User: The target is an immunity protein from the Klebsiella/Raoultella group.

Target sequence: MSDIELERFKTMLREESIDDLLTALAYKMPLHRLDPLIIRGRTEHITNSELIESFDRLYKAGILMTGENGQVVKGPKWVEPEFVKTEKYFPHPR

Starting minibinder sequence: MSEDWSPEDRQAYERLKKAEQAPPSERLAMARRVYKEYVKAKGQSFGMTAYIKGMIFKLEKEAAQ

Backbone model:
Amino acid sequence: MSDIELERFKTMLREESIDDLLTALAYKMPLHRLDPLIIRGRTEHITNSELIESFDRLYKAGILMTGENGQVVKGPKWVEPEFVKTEKYFPHPR
Amino acid sequence: MSEDWSPEDRQAYERLKKAEQAPPSERLAMARRVYKEYVKAKGQSFGMTAYIKGMIFKLEKEAAQ
């Protein structure tokens, strides 16, 4: 990953809402890897309760759900966050 | 993790695995008890908390058919 791409990724973690970050990332990587990325990426302290509350909102809304193997997957109401749709940080997201 | 799995995390995982193997009519109640006991034991891992709660959501949907 280039220095420019890394800075854009850090900016994404810092500026986008927790709900949008989980929507975009939680189905792509294990939560134990995602947790420290979000916490270390934010300028303010994020509590476990705030992460859990966001997770609860997304599950109740049907945006995320638990798959057959216990993993987080896209739910039936999953919607691509605006920052992903507009390629705000990465022109060719992977 | 750089930290060992806490005893609370390990216990919650094992209890949730047992709940998944129980008769379908018992699974939701058992999973809810796993969460209650994890909180009572001062379990703090976001990942384990989310895993337990995600399973509870799944089982609630299954119970509603």
């Amino acid at each position: 990953m280039s220095d420019i791409e890394l800075e854009r990724f850090k900016t994404m973690l810092r500026e986008e809402s927790i709900d949008d970050l989980l929507t975009a990332l939680a189905y792509k990587m294990p939560l134990h890897r995602l947790d420290p990325l979000i916490i270390r990426g934010r300028t303010e302290h994020i509590t476990n309760s705030e992460l859990i509350e966001s997770f609860d909102r997304l599950y109740k809304a049907g945006i995320l759900m638990t798959g057959e193997n216990g993993q987080v997957v896209k739910g039936p109401k999953w919607v691509e966050p605006e920052f992903v749709k507009t390629e705000k940080y990465f022109p060719h997201p992977r | 993790m750089s930290e060992d799995w806490s005893p609370e995390d390990r216990q919650a995982y094992e209890r949730l695995k047992k709940a998944e193997q129980a008769p379908p009519s018992e699974r939701l109640a058992m999973a809810r008890r796993v969460y209650k006991e994890y909180v009572k034991a001062k379990g703090q891992s976001f990942g384990m908390t989310a895993y337990i709660k995600g399973m509870i959501f799944k089982l609630e949907k299954e119970a509603a058919q």

All structures and outcomes here are computed predictions, not laboratory measurements.

The first candidate changes the binder's F to S at position 46. Is it predicted to bind better or worse than the starting sequence?

Advisor: Far worse; predicted binding drops sharply. F46, in the binder's third helix, rests against the target's L31, D35, L51, I52 and F55, a mostly hydrophobic patch. With serine, the binder has no reliable placement on the target. A small polar side chain probably cannot cover that patch as the ring does. The starting design remains the parent sequence.

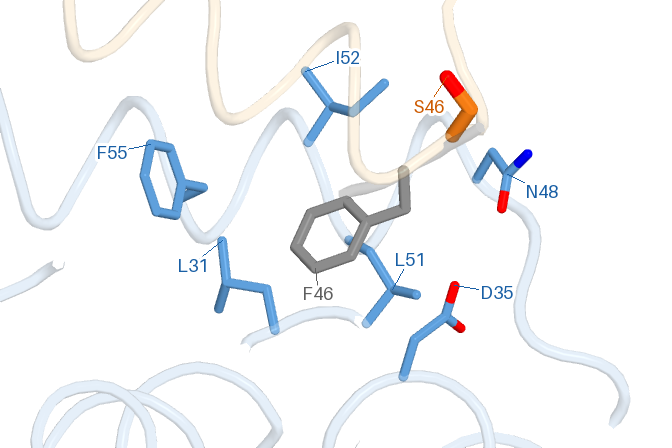
F to S at position 46, laid onto the parent's pose, with the old side chain gray, the new one orange and target L31, D35, N48, L51, I52 and F55 blue. Only one of the repeated predictions is pictured each time, with dashes for its possible hydrogen bonds; the description keeps to bonds found in a majority of the models.

User: If the parent sequence acquires Q to G at position 44 and F to R at position 57, which way does binding move?

Advisor: Steeply downward, most likely. The binder's Q44, in a loop, makes a backbone hydrogen bond with target N48, while its F57 lies against target Y59 and K60. The candidate finds no convincing pose. Glycine may loosen the loop, and arginine may be repelled by target K60, but the two effects cannot be separated.

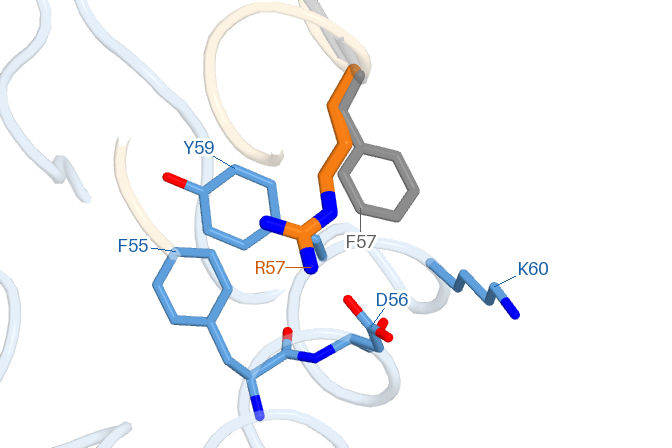
F to R at position 57, laid onto the parent's pose, with target F55, D56, Y59 and K60.

User: Is K to Y at position 53, together with K to I at position 58, predicted to be an improvement?

Advisor: No, a step backward. In the parent sequence, K53 touches target I52 and forms a salt bridge with target D56, and K58 meets target T66. The candidate sits differently, with Y53 against the target's M1, E5, F9 and F90, and I58 against target L37. Losing the charge pair may help dislodge it, though neither change is tested alone.

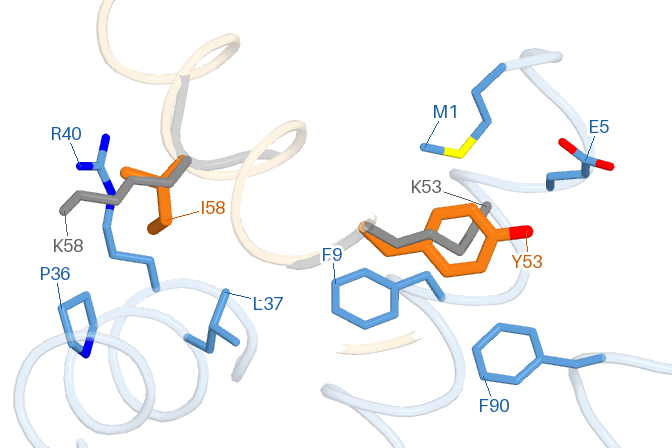
K to Y at position 53 and K to I at position 58, with the parent laid onto the new pose, beside target M1, E5, F9, P36, L37, R40 and F90.

User: Summarise the binding consequence of F to H at position 46 with G to M at position 54.

Advisor: Reduced binding is predicted. The pose shifts, and binder H46 only grazes target D56 and Y59, away from the hydrophobic patch. Binder G54 has a backbone hydrogen bond to target T66, whereas M54 lies on target L31, D35 and L51. Methionine seems to take over part of the phenylalanine's site, perhaps because it suits that surface better than the more polar histidine.

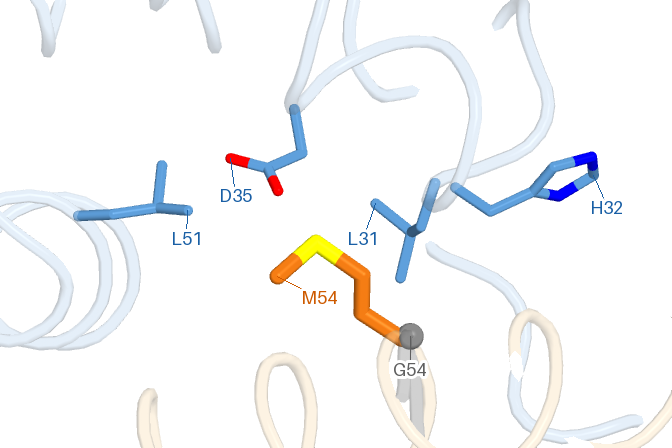
G to M at position 54, with the parent laid onto the new pose, beside target L31, H32, D35 and L51.

User: Is F to L at position 46 plus Y to F at position 51 an upgrade or a downgrade?

Advisor: A large predicted downgrade. The parent sequence has F46 on the hydrophobic patch and Y51 against target G70, while the candidate cannot be placed with confidence. Leucine is hydrophobic but lacks the broad, flat ring, and phenylalanine lacks tyrosine's hydroxyl. Either loss could matter.

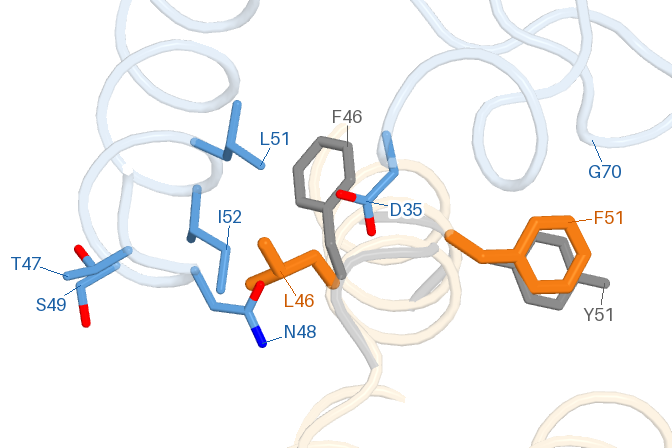
F to L at position 46 and Y to F at position 51, laid onto the parent's pose, with target D35, T47, N48, S49, L51, I52 and G70.

User: Tighter or looser binding after F to Y at position 46?

Advisor: Looser, by prediction. Tyrosine adds only a hydroxyl, yet the ring's fit among target L31, L51, I52 and F55 gives way to an uncertain pose. The patch may lack room for that group or a partner to bond with it.

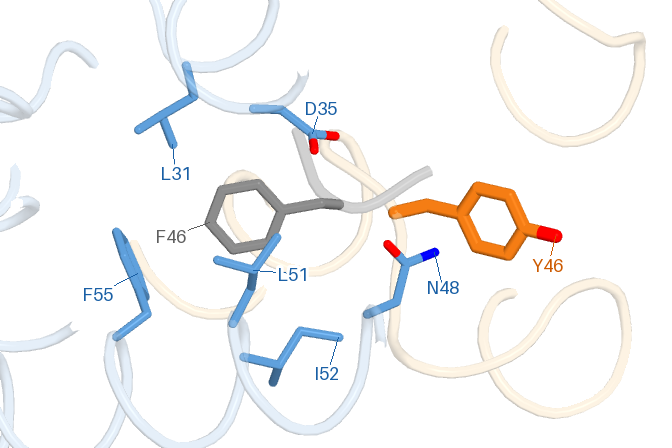
F to Y at position 46, laid onto the parent's pose, with target L31, D35, N48, L51, I52 and F55.

User: I'm deciding whether to order the candidate with F to Y at position 57. Does it bind better or worse than the parent sequence?

Advisor: Better; predicted binding improves. Binder F57 leans on target Y59 and K60. Y57 keeps the Y59 contact and adds a hydrogen bond to target D56, so this site appears to welcome a ring with a polar tip. Elsewhere, binder G47 gains a backbone hydrogen bond to target D35. This candidate becomes the parent sequence.

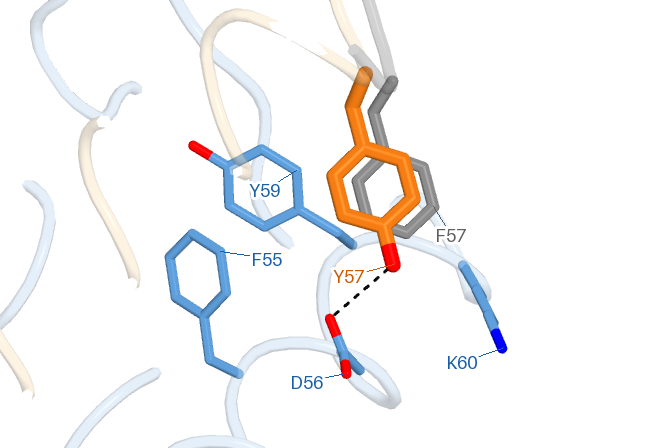
F to Y at position 57, with target F55, D56, Y59 and K60.

User: Suppose this new parent sequence acquires F to Y at position 46. Where does binding go?

Advisor: Far downward, most likely. Binder F46 now nestles among target L22, D35, L51, I52 and F55, with a backbone hydrogen bond to D35. Tyrosine again leaves no dependable pose, consistent with a cost for burying its hydroxyl in mostly nonpolar surroundings.

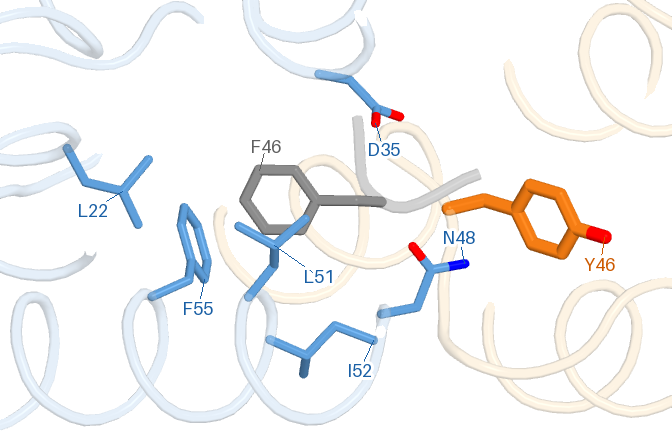
F to Y at position 46, laid onto the parent's pose, with target L22, D35, N48, L51, I52 and F55.

User: Do the predictions count Q to A at position 44 with A to P at position 50 as an improvement?

Advisor: No, a long step backward. The parent's Q44 bonds to target N48 and its A50 touches target F55, but the candidate has no clear docking position. Proline lacks the backbone hydrogen that a helix uses for bonding and may distort the third helix, although losing glutamine could also be responsible.

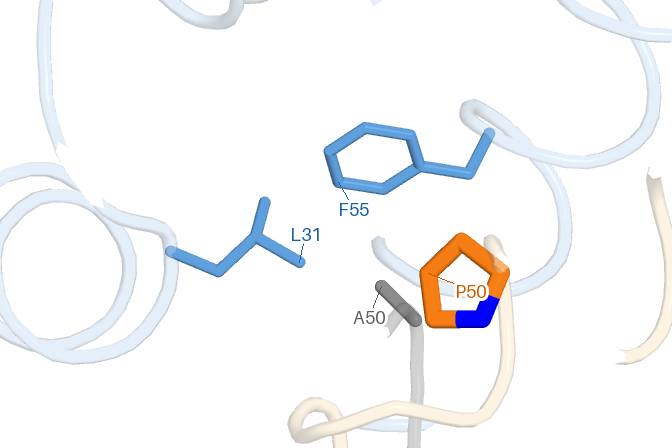
A to P at position 50, with target L31 and F55.

User: Sum up what A to G at position 50 and M to R at position 55 do to binding.

Advisor: Enhanced binding is predicted. Binder M55 only brushes target T66 and G70, whereas R55 lies against G70 and hydrogen bonds to its backbone, a natural role for a long side chain rich in donors. Binder G50 skims target L31 and F55, where alanine rests on F55. The binder's F46 also gains contact with target L31 and its K53 with target D56, while its Y51 leaves target G70. Glycine may let the helix settle differently, but neither change earns the credit alone. Both enter the parent sequence.

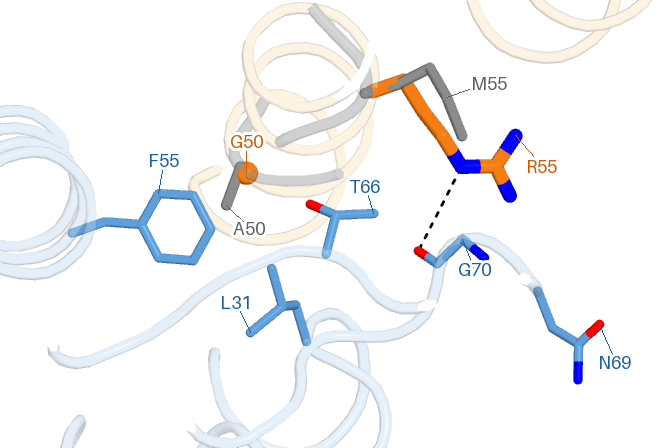
M to R at position 55 and A to G at position 50, with target L31, F55, T66, N69 and G70.

User: Upgrade or downgrade: Q to M at position 44 with G to I at position 47?

Advisor: A severe downgrade, as modelled. The parent's Q44 and G47 make backbone hydrogen bonds to target N48 and D35 respectively, and the candidate has no trustworthy pose. Branched isoleucine could keep the backbone from approaching D35, though the methionine may contribute too.

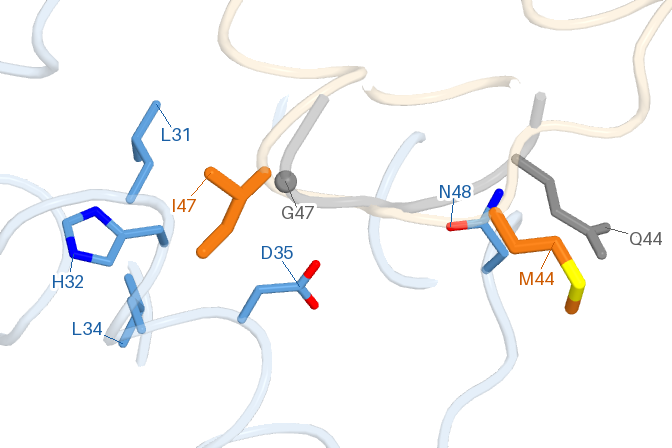
G to I at position 47 and Q to M at position 44, with target L31, H32, L34, D35 and N48.

User: Does G to A at position 54 make binding tighter or looser?

Advisor: Much looser, in the prediction. Binder G54 comes close enough to target T66 for a backbone hydrogen bond, and with alanine the binder's placement becomes uncertain. Alanine usually stabilises a helix relative to glycine, so the likelier trouble is that even a methyl group crowds this spot.

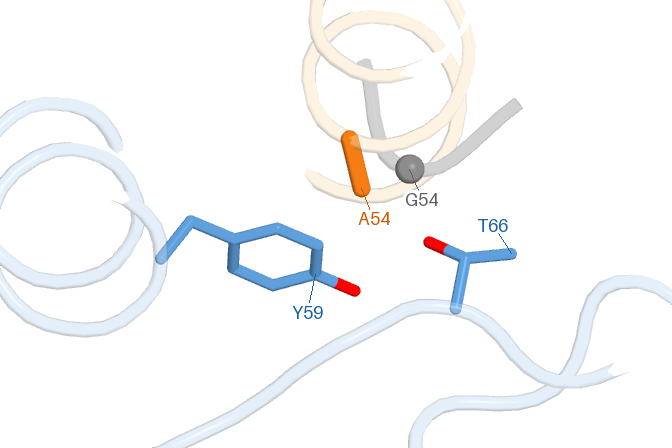
G to A at position 54, with target Y59 and T66.

User: If I order the candidate with S to P at position 2, should I expect better or worse binding?

Advisor: Far worse; predicted binding falls steeply. S2 sits in the binder's opening loop with no consistent target contact, yet the proline candidate lacks a credible pose. The contacts do not explain this result.

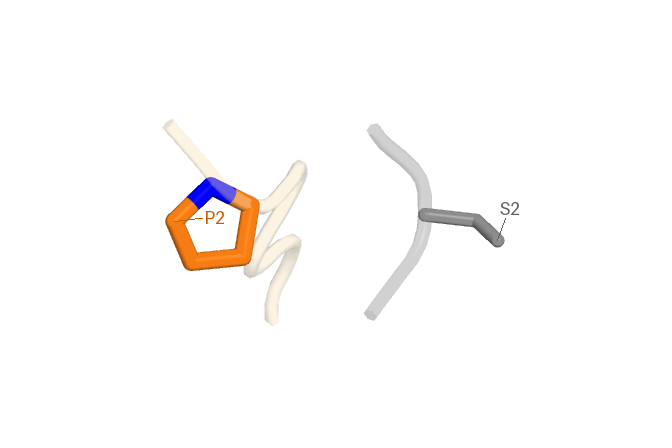
S to P at position 2, laid onto the parent's pose, with no target residue close enough to draw.

User: Should the parent sequence acquire K to T at position 61, which direction does binding take?

Advisor: Probably none; the prediction stays about flat. K61, in the binder's third helix, only grazes target M65, and threonine makes no lasting contact. There seems to be little to lose here. The parent sequence keeps K61.

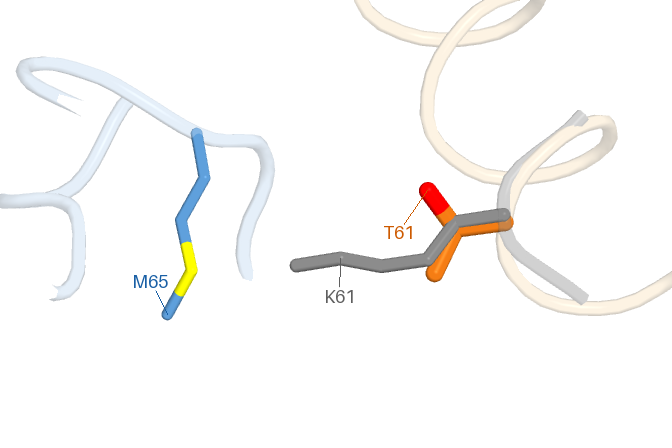
K to T at position 61, with target M65.

User: Is the candidate with F to Y at position 46 and G to T at position 50 expected to improve on the parent sequence?

Advisor: No, it is a major predicted setback. The parent's F46 fills the hydrophobic patch, with its G50 lightly touching target L31 and F55. The candidate has no settled placement. Tyrosine at 46 is already unfavorable alone; threonine may add crowding, but its share is unknown.

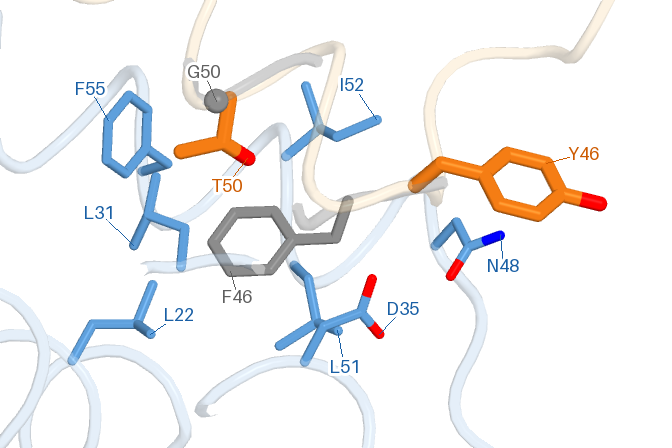
F to Y at position 46 and G to T at position 50, laid onto the parent's pose, with target L22, L31, D35, N48, L51, I52 and F55.

User: In brief, what follows from G to N at position 47 with T to A at position 49?

Advisor: Greatly reduced binding is expected. In the parent sequence, G47 bonds through its backbone to target D35 and T49 rests on target I52. No reliable pose emerges after the changes. Asparagine may obstruct the close approach that glycine allows, while alanine offers I52 less surface. Either or both could be the cause.

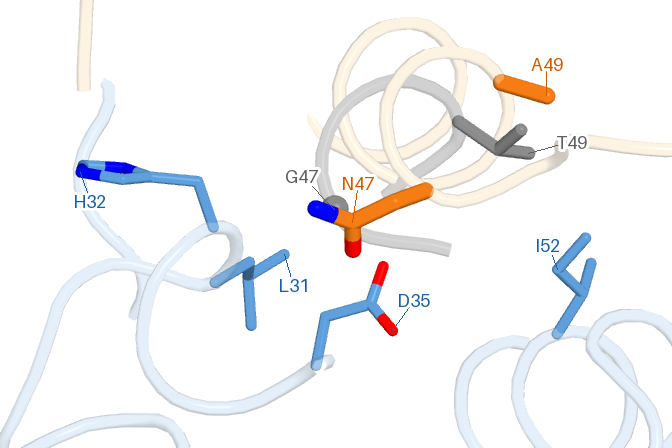
G to N at position 47 and T to A at position 49, laid onto the parent's pose, with target L31, H32, D35 and I52.

User: For binding, is Q to T at position 44 an upgrade or a downgrade?

Advisor: A steep predicted downgrade. Binder Q44 hydrogen bonds to target N48, and threonine alone leaves the pose in doubt. Since that is a backbone bond, the contact does not fully explain the result. Glutamine may support a loop shape that threonine does not, and the same could apply to the earlier glycine, alanine and methionine.

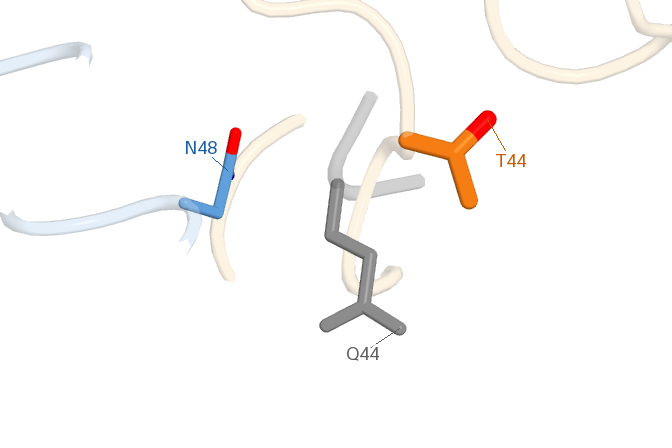
Q to T at position 44, with target N48.

User: Tighter or looser after R to Q at position 55?

Advisor: Neither, really; predicted binding is about the same. Like R55, binder Q55 hydrogen bonds to the backbone of target G70, though it no longer presses against that residue. This suggests the positive charge is dispensable. The parent sequence keeps R55.

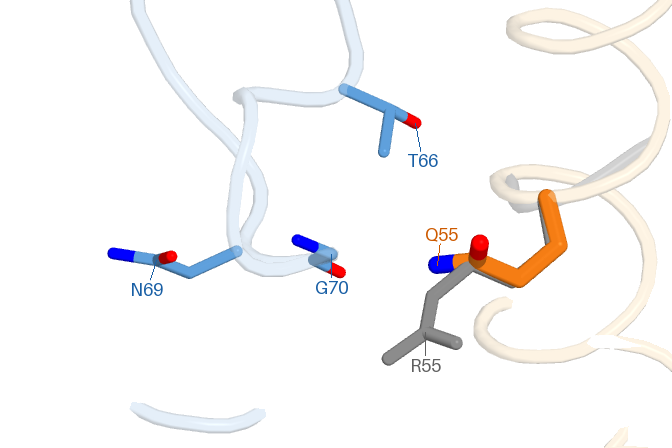
R to Q at position 55, with target T66, N69 and G70.

User: I'm considering ordering S to P at position 2 combined with E to M at position 20. Better or worse than the parent sequence?

Advisor: Better; computed binding improves. Unlike S2, binder P2 rests against target H32. Binder W5 joins it there, and binder Y51 now lies on target L31 and hydrogen bonds to its backbone, while binder R55 loses its hydrogen bond to target G70. Position 20, in the binder's first helix, has no persistent target contact with either side chain. Proline alone fares far worse, so M20 makes the difference in this pairing, but its contacts do not show why, and it is never tested alone. Both changes are carried forward.

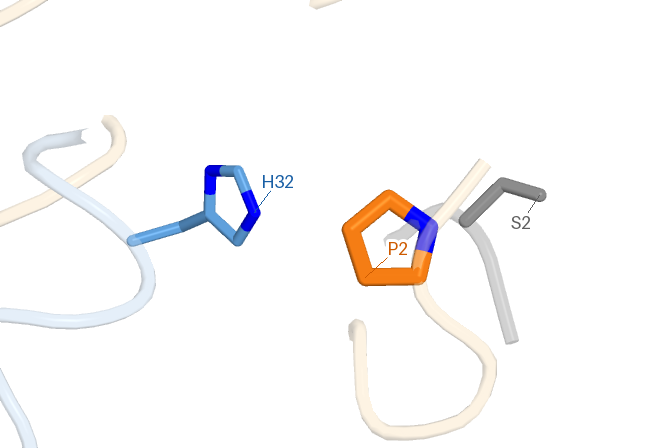
S to P at position 2, with target H32.

User: Which design is best overall?

Advisor: That last candidate, which is predicted to bind far better than the starting sequence. It carries S to P at position 2, E to M at position 20, A to G at position 50, M to R at position 55 and F to Y at position 57.

Its sequence is: MPEDWSPEDRQAYERLKKAMQAPPSERLAMARRVYKEYVKAKGQSFGMTGYIKGRIYKLEKEAAQ

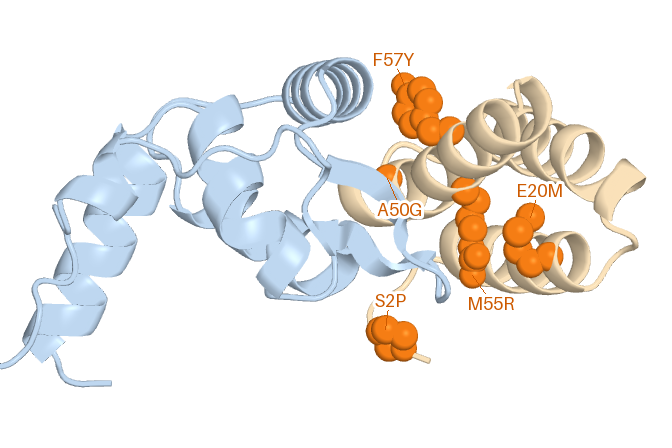
The whole final complex, with the target pale blue, the binder pale orange and the side chains that differ from the start as orange spheres.

User: What does this target want from a binder?

Advisor: The predictions favor an interface carried by the binder's third helix, with phenylalanine at 46 against the target's L22, L31, L51, I52 and F55. They favor glycine at 47 and 54, where the backbone bonds to target D35 and T66, and glutamine at 44 beside target N48.

Around that core, they favor side chains that combine packing with polar bonds: tyrosine at 57 for target D56 and Y59, tyrosine at 51 for target L31 and H32, and lysines at 53 and 58, which in the final model form salt bridges with target D56 and E68. Support for binder positions 47, 51, 53 and 58 comes only from contacts and paired changes. Arginine and glutamine serve about equally at 55, and proline at 2 is favored only alongside methionine at 20.

The predictions argue against replacing the binder's F46, even with tyrosine, replacing its Q44, or adding a side chain at 54. Less directly, they also disfavor bulk at 47, proline or threonine at 50, and removing the lysines at 53 and 58 together.